Design review of a minibinder against FlgB

The target was the flagellar basal body rod protein FlgB, from the Bacteroidota/Chlorobiota group.

Target sequence: MKLIDSDHSLLLGKAMDAMSLRQRITAANVANADTPGYRRHQVDFEEELRRVQESGNTRALRDVNASITETNEEVVLENELMEMADTQIRVHLLTRSLRHHFDMLRIGITGNNR

Starting binder sequence: MSEEEAEELAEKMAGMSPEDRAEELAKALAESGSKKTGEIFEEKAARAKAAGDRKSRVEIYAEFILENGDKYSPEELLLILKFFLSELR

All structures and outcomes described here were computed, and none was measured.

The first mutant combined Lys35Pro, Ala46Glu and Ile60Val, and the predicted consequence was a gain in binding. Binder positions 35 and 46 lay in helix 3 and position 60 in helix 4. None made lasting contact with the target before or after, so the contacts did not explain the gain. This mutant became the working design.

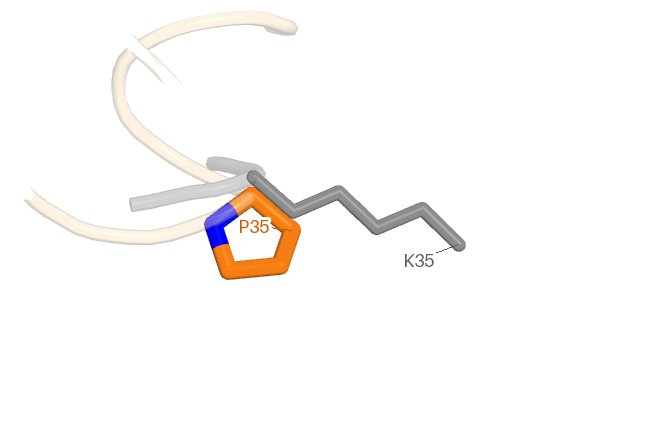
Lys35Pro, with the old side chain in gray and the new in orange; target residues, blue in close-ups, are too distant to be drawn here. Dashes in these pictures mark polar contacts in a single prediction; the text counts only contacts that most of the models share.

The Leu66Gln mutant lost predicted affinity and was dropped. In binder helix 4, Leu66 had rested against target Gln23 and Met84, whereas glutamine kept only Met84. A polar amide was probably a poorer fit than leucine beside the greasy methionine.

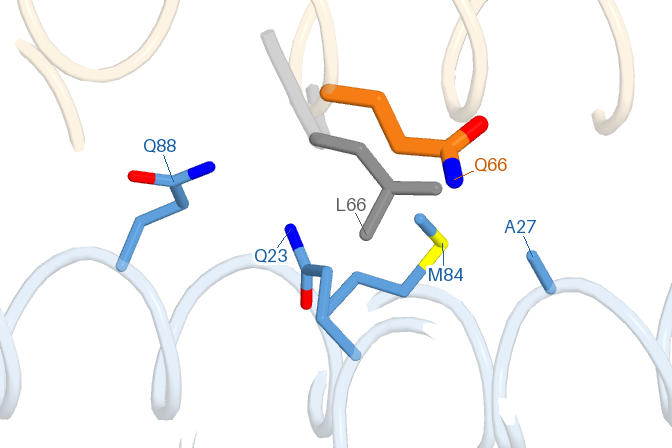
Leu66Gln beside target Gln23, Ala27, Met84 and Gln88.

Bearing Arg54Tyr and Leu85Met, the binder was predicted to bind far less strongly. Arg54 in helix 4 had formed a salt bridge with target Glu78, and Leu85 in helix 5 had lain against target Glu78 and Met82. The mutant could not be placed reliably on the target. Losing the positive charge was a plausible cause, though neither swap was tested alone.

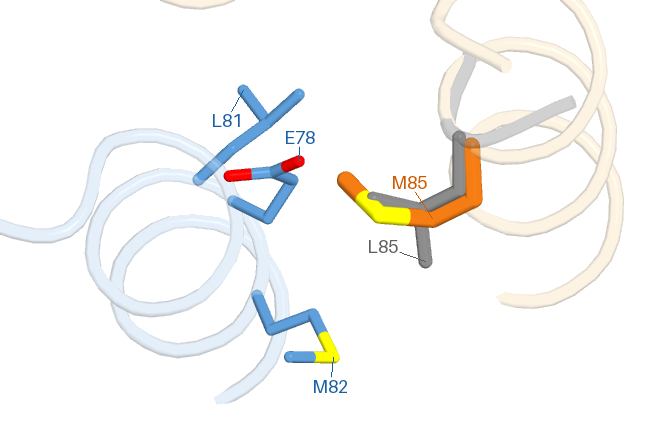
Leu85Met beside target Glu78, Leu81 and Met82.

Glu59Asn with Phe84Ala was predicted to weaken binding greatly. Binder Glu59 in helix 4 had only grazed target Val30 and Ala31, while Phe84 in helix 5 had leaned on target Leu81. No trustworthy bound arrangement emerged. Removing the aromatic ring may have cost hydrophobic packing, but its effect could not be separated from that of the other swap.

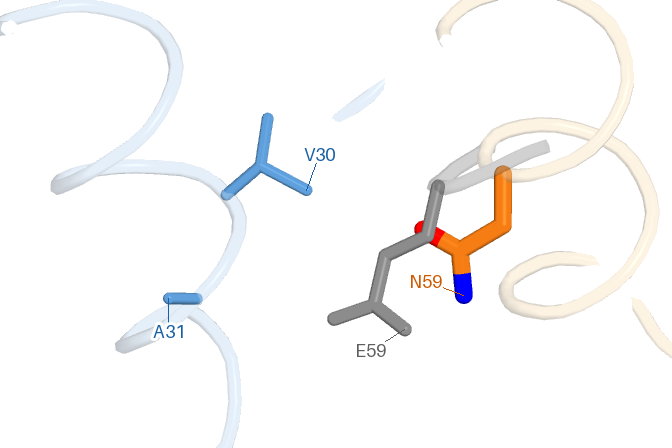
Glu59Asn beside target Val30 and Ala31.

Modelled binding after Lys55Asp was far weaker. From binder helix 4, the lysine had reached target Ala33, Asp34 and Leu77; with aspartate, the binder's placement became uncertain. The swap probably put a negative charge near target Asp34 while removing the long carbon chain that had provided the packing.

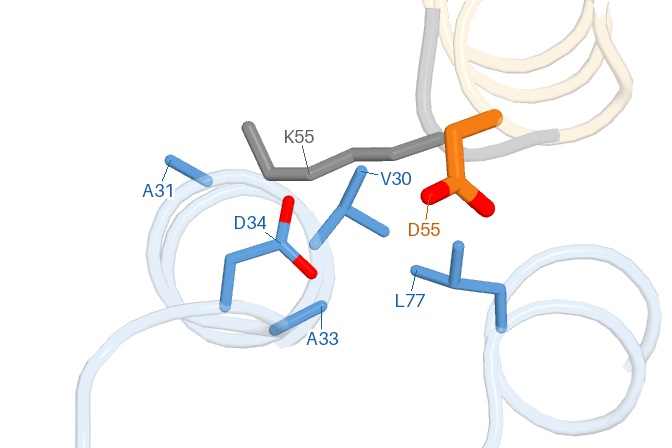
Lys55Asp beside target Val30, Ala31, Ala33, Asp34 and Leu77.

For Arg54Val, Ile65Met and Leu66Met, all in binder helix 4, the computed result was a large loss. Valine gave up the salt bridge to target Glu78 and merely brushed target Leu77. Met65 kept target Met84 and Ala85 and added Gln88, Met66 kept target Gln23 and Met84, and binder Leu85 and Leu88 both gained contact with target Leu81. The extra packing did not rescue the mutant, which suggested that the salt bridge mattered, although the flexible methionines may have carried their own cost.

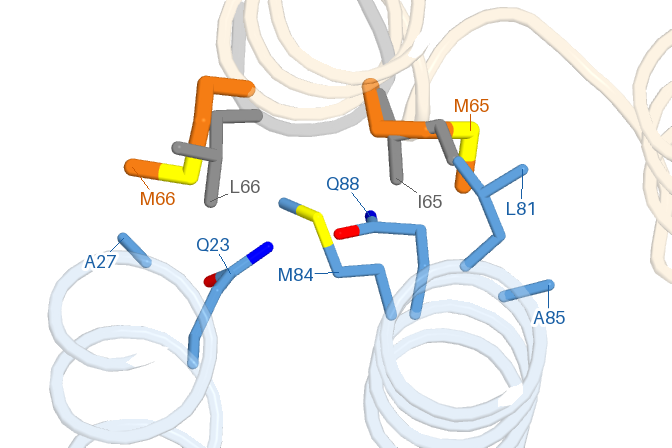
Ile65Met and Leu66Met beside target Gln23, Ala27, Leu81, Met84, Ala85 and Gln88.

The Val58Ala mutant gained predicted affinity and became the working design. Like valine, alanine at this helix 4 position touched target Leu77. Elsewhere, binder Glu59 settled against target Ala31 and binder Leu85 against target Leu81, while binder Ile65 lost target Ala85. The smaller side chain may have let the helices seat differently, and alanine also generally suits a helix better than branched valine does.

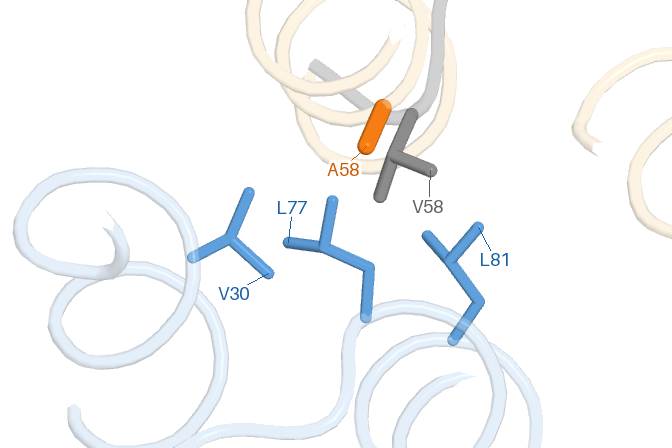
Val58Ala beside target Val30, Leu77 and Leu81.

With Lys82Arg, the binder was expected to bind about as strongly as before, and the swap was not kept. Neither side chain at this helix 5 position engaged the target consistently, and the positive charge was preserved.

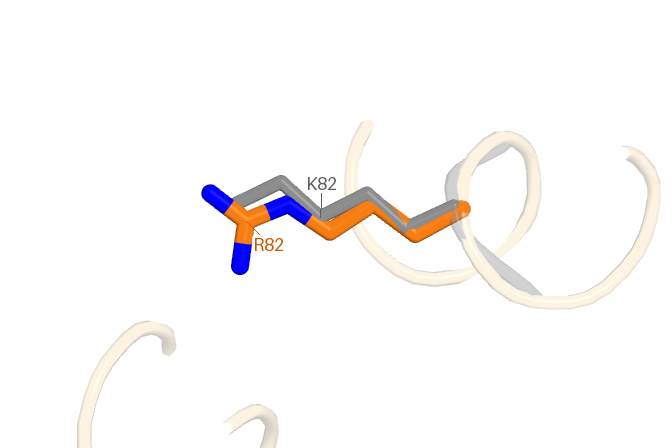
Lys82Arg, with no target residue near enough to be drawn.

Tyr61Met with Leu85Pro was predicted to weaken binding sharply. Binder Tyr61 in helix 4 had contacted target Leu81, and Leu85 in helix 5 had covered target Glu78, Leu81 and Met82. The mutant yielded no dependable complex. Proline lacks the backbone amide hydrogen that a helix uses for bonding and may have distorted helix 5, though losing the tyrosine ring could also have contributed.

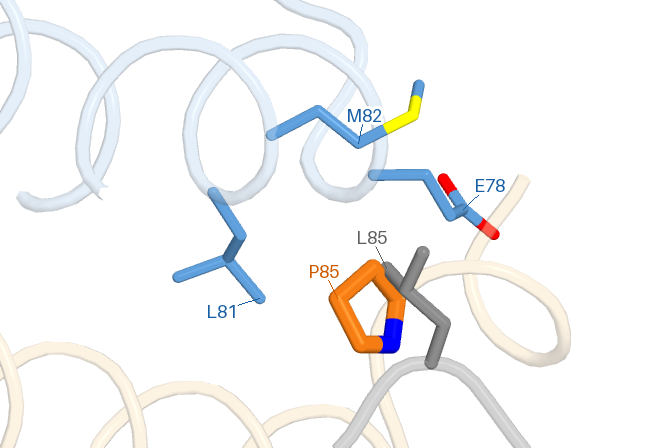
Leu85Pro, laid onto the earlier design's pose, beside target Glu78, Leu81 and Met82.

Computed binding after Lys55Asp and Tyr72Phe was far weaker. Binder Lys55 had hydrogen-bonded to the backbone of target Ala31 and lain against Ala31 and Asp34, while Tyr72, in a binder loop, had made a backbone hydrogen bond to target His92. The mutant's position on the target was unresolved. Because Lys55Asp alone had caused a similar loss earlier, it was the likelier culprit.

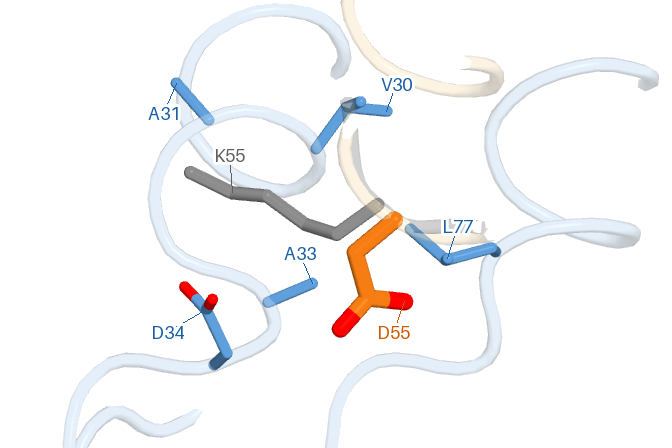
Lys55Asp beside target Val30, Ala31, Ala33, Asp34 and Leu77.

Asp70Glu made essentially no difference to predicted binding and was left out. Both acidic side chains, in binder helix 4, only skimmed target Gln88 and His92, so the extra length apparently offered little.

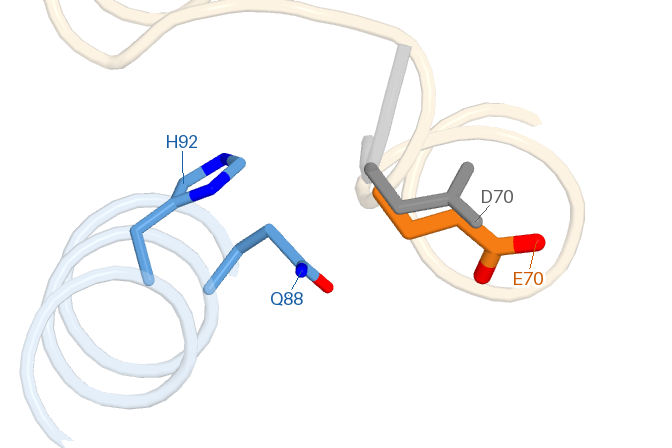
Asp70Glu beside target Gln88 and His92.

The mutant carrying Ile65Gln, Leu81Ile and Leu88Phe lost a great deal of predicted affinity. Gln65 in helix 4 still met target Met84, but with a polar side chain. In helix 5, Ile81 kept target Leu81 and Ala85 but lost Met82, and Phe88 kept target Glu78 while trading target Leu77 for Leu81. Binder Glu59 also lost its packing against target Ala31. A poorer hydrophobic fit seemed likely, but no single swap could be blamed.

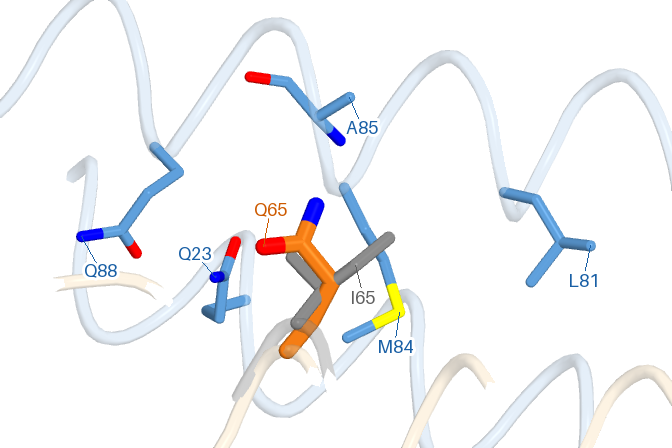
Ile65Gln beside target Gln23, Leu81, Met84, Ala85 and Gln88.

Bearing Glu59Ala and Glu87Leu, the binder was predicted to bind more strongly, and both swaps entered the working design. Glu59 had rested on target Val30 and Ala31, whereas alanine scarcely reached Val30. Position 87 in helix 5 had no stable target contact in either form. Binder Tyr61 gained a hydrogen bond to the backbone of target Leu81, and binder Ala62 gained contact with target Ala27. In exchange, binder Lys55 lost its hydrogen bond to target Ala31, and binder Leu85 lost target Met82. A small repositioning or the removal of negative charge may have helped, but neither swap was isolated.

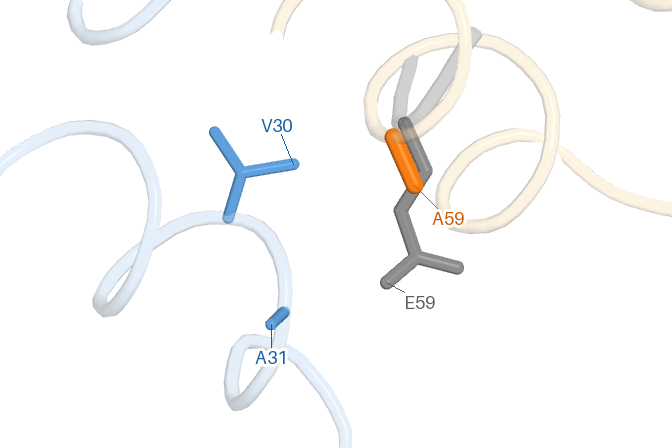
Glu59Ala beside target Val30 and Ala31.

Together, Ala58Leu, Leu66Phe and Leu81Gln were predicted to weaken binding severely. Binder Ala58 had touched target Leu77, Leu66 had met target Gln23, Ala27 and Met84, and the binder's Leu81 had sat against target Leu81, Met82 and Ala85. No reliable binding geometry remained. Crowding from the larger helix 4 residues and a polar amide on a hydrophobic patch were both plausible causes.

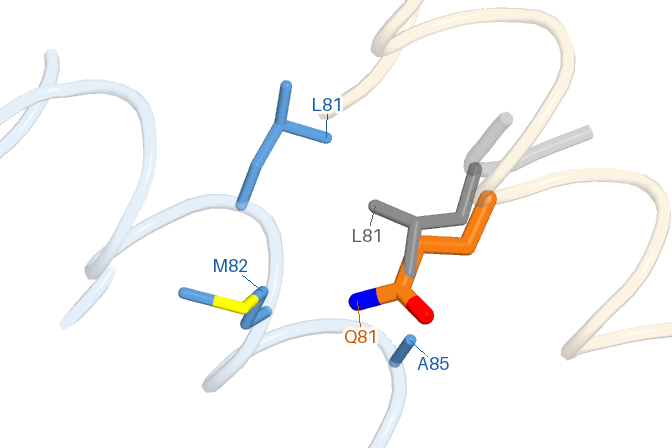
Binder Leu81Gln beside target Leu81, Met82 and Ala85.

Predicted binding after Arg54Ser, Ala58Val and Leu81Ile was much weaker. The swaps removed the charge that paired with target Glu78, restored the less favored valine beside target Leu77, and changed the branching of the side chain facing target Leu81, Met82 and Ala85. Any of these could have hurt, and the modelled complex was too uncertain to show new contacts.

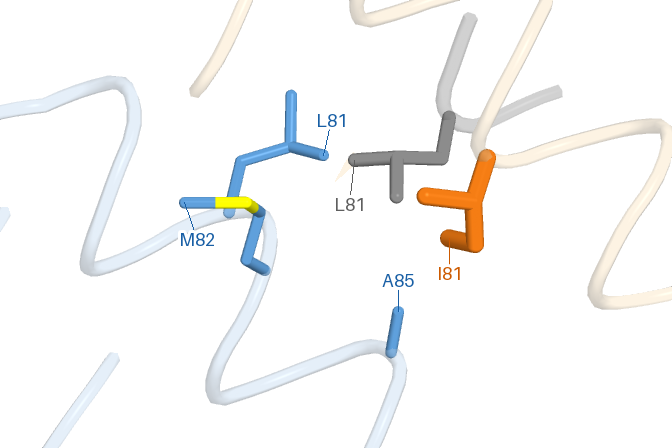
Binder Leu81Ile beside target Leu81, Met82 and Ala85.

Asp70Glu, tried on the updated working design, again had no clear effect on computed binding and was not adopted. Either side chain made only glancing contact with target Gln88, consistent with a position at the rim of the interface.

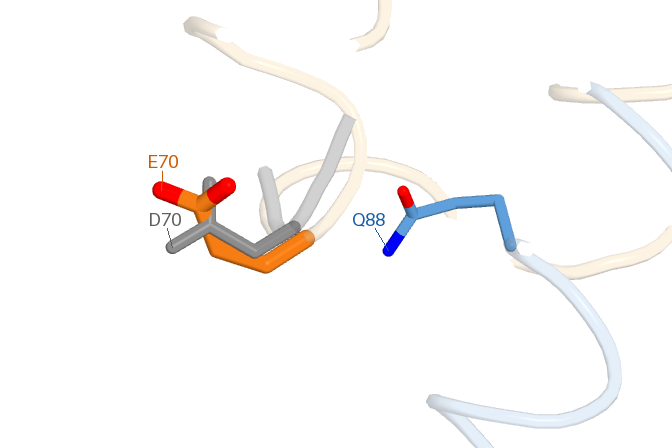
Asp70Glu beside target Gln88.

The best design overall carried Lys35Pro, Ala46Glu, Val58Ala, Glu59Ala, Ile60Val and Glu87Leu. It was predicted to bind far better than the starting binder, and its interface was modelled with confidence.

Final binder sequence: MSEEEAEELAEKMAGMSPEDRAEELAKALAESGSPKTGEIFEEKAERAKAAGDRKSRAAVYAEFILENGDKYSPEELLLILKFFLSLLR

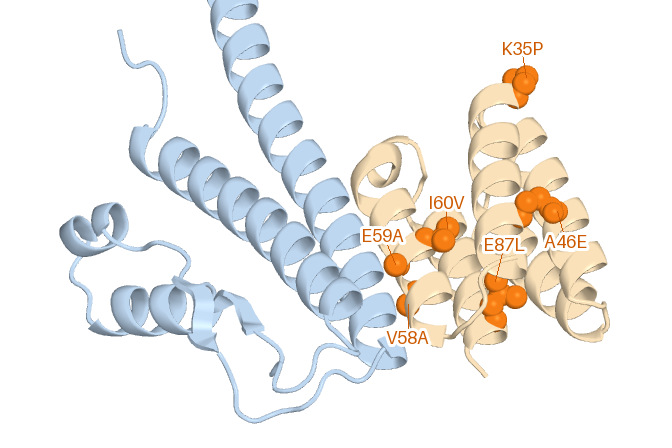
The final complex, with the target in pale blue, the binder in pale orange and the side chains that differ from the start as orange spheres.

The predictions favored a binder that laid a largely hydrophobic face of helices 4 and 5 along the target helix bearing Leu77, Leu81, Met82, Met84 and Ala85. From binder helix 4, Tyr61 met target Leu81 and Met84, while Ala62, Ile65 and Leu66 gathered around Met84, with leucine preferred over glutamine at 66. From binder helix 5, Leu81, Leu85 and Leu88 covered the stretch from target Leu77 to Ala85. Binder Pro74, Leu77 and Leu78 extended the interface to target Gln88, Ile89 and His92, but were never varied.

Around this face, the predictions favored long, positive side chains, with binder Arg54 paired to target Glu78 and binder Lys55 beside target Asp34. They also favored a small alanine at binder position 58, and Ala59 together with Leu87. The clearest things to avoid in the binder were aspartate at 55, glutamine at 66 and a return to valine at 58. Replacing Arg54, Leu81 or Leu85 also accompanied large predicted losses every time, though always alongside other swaps.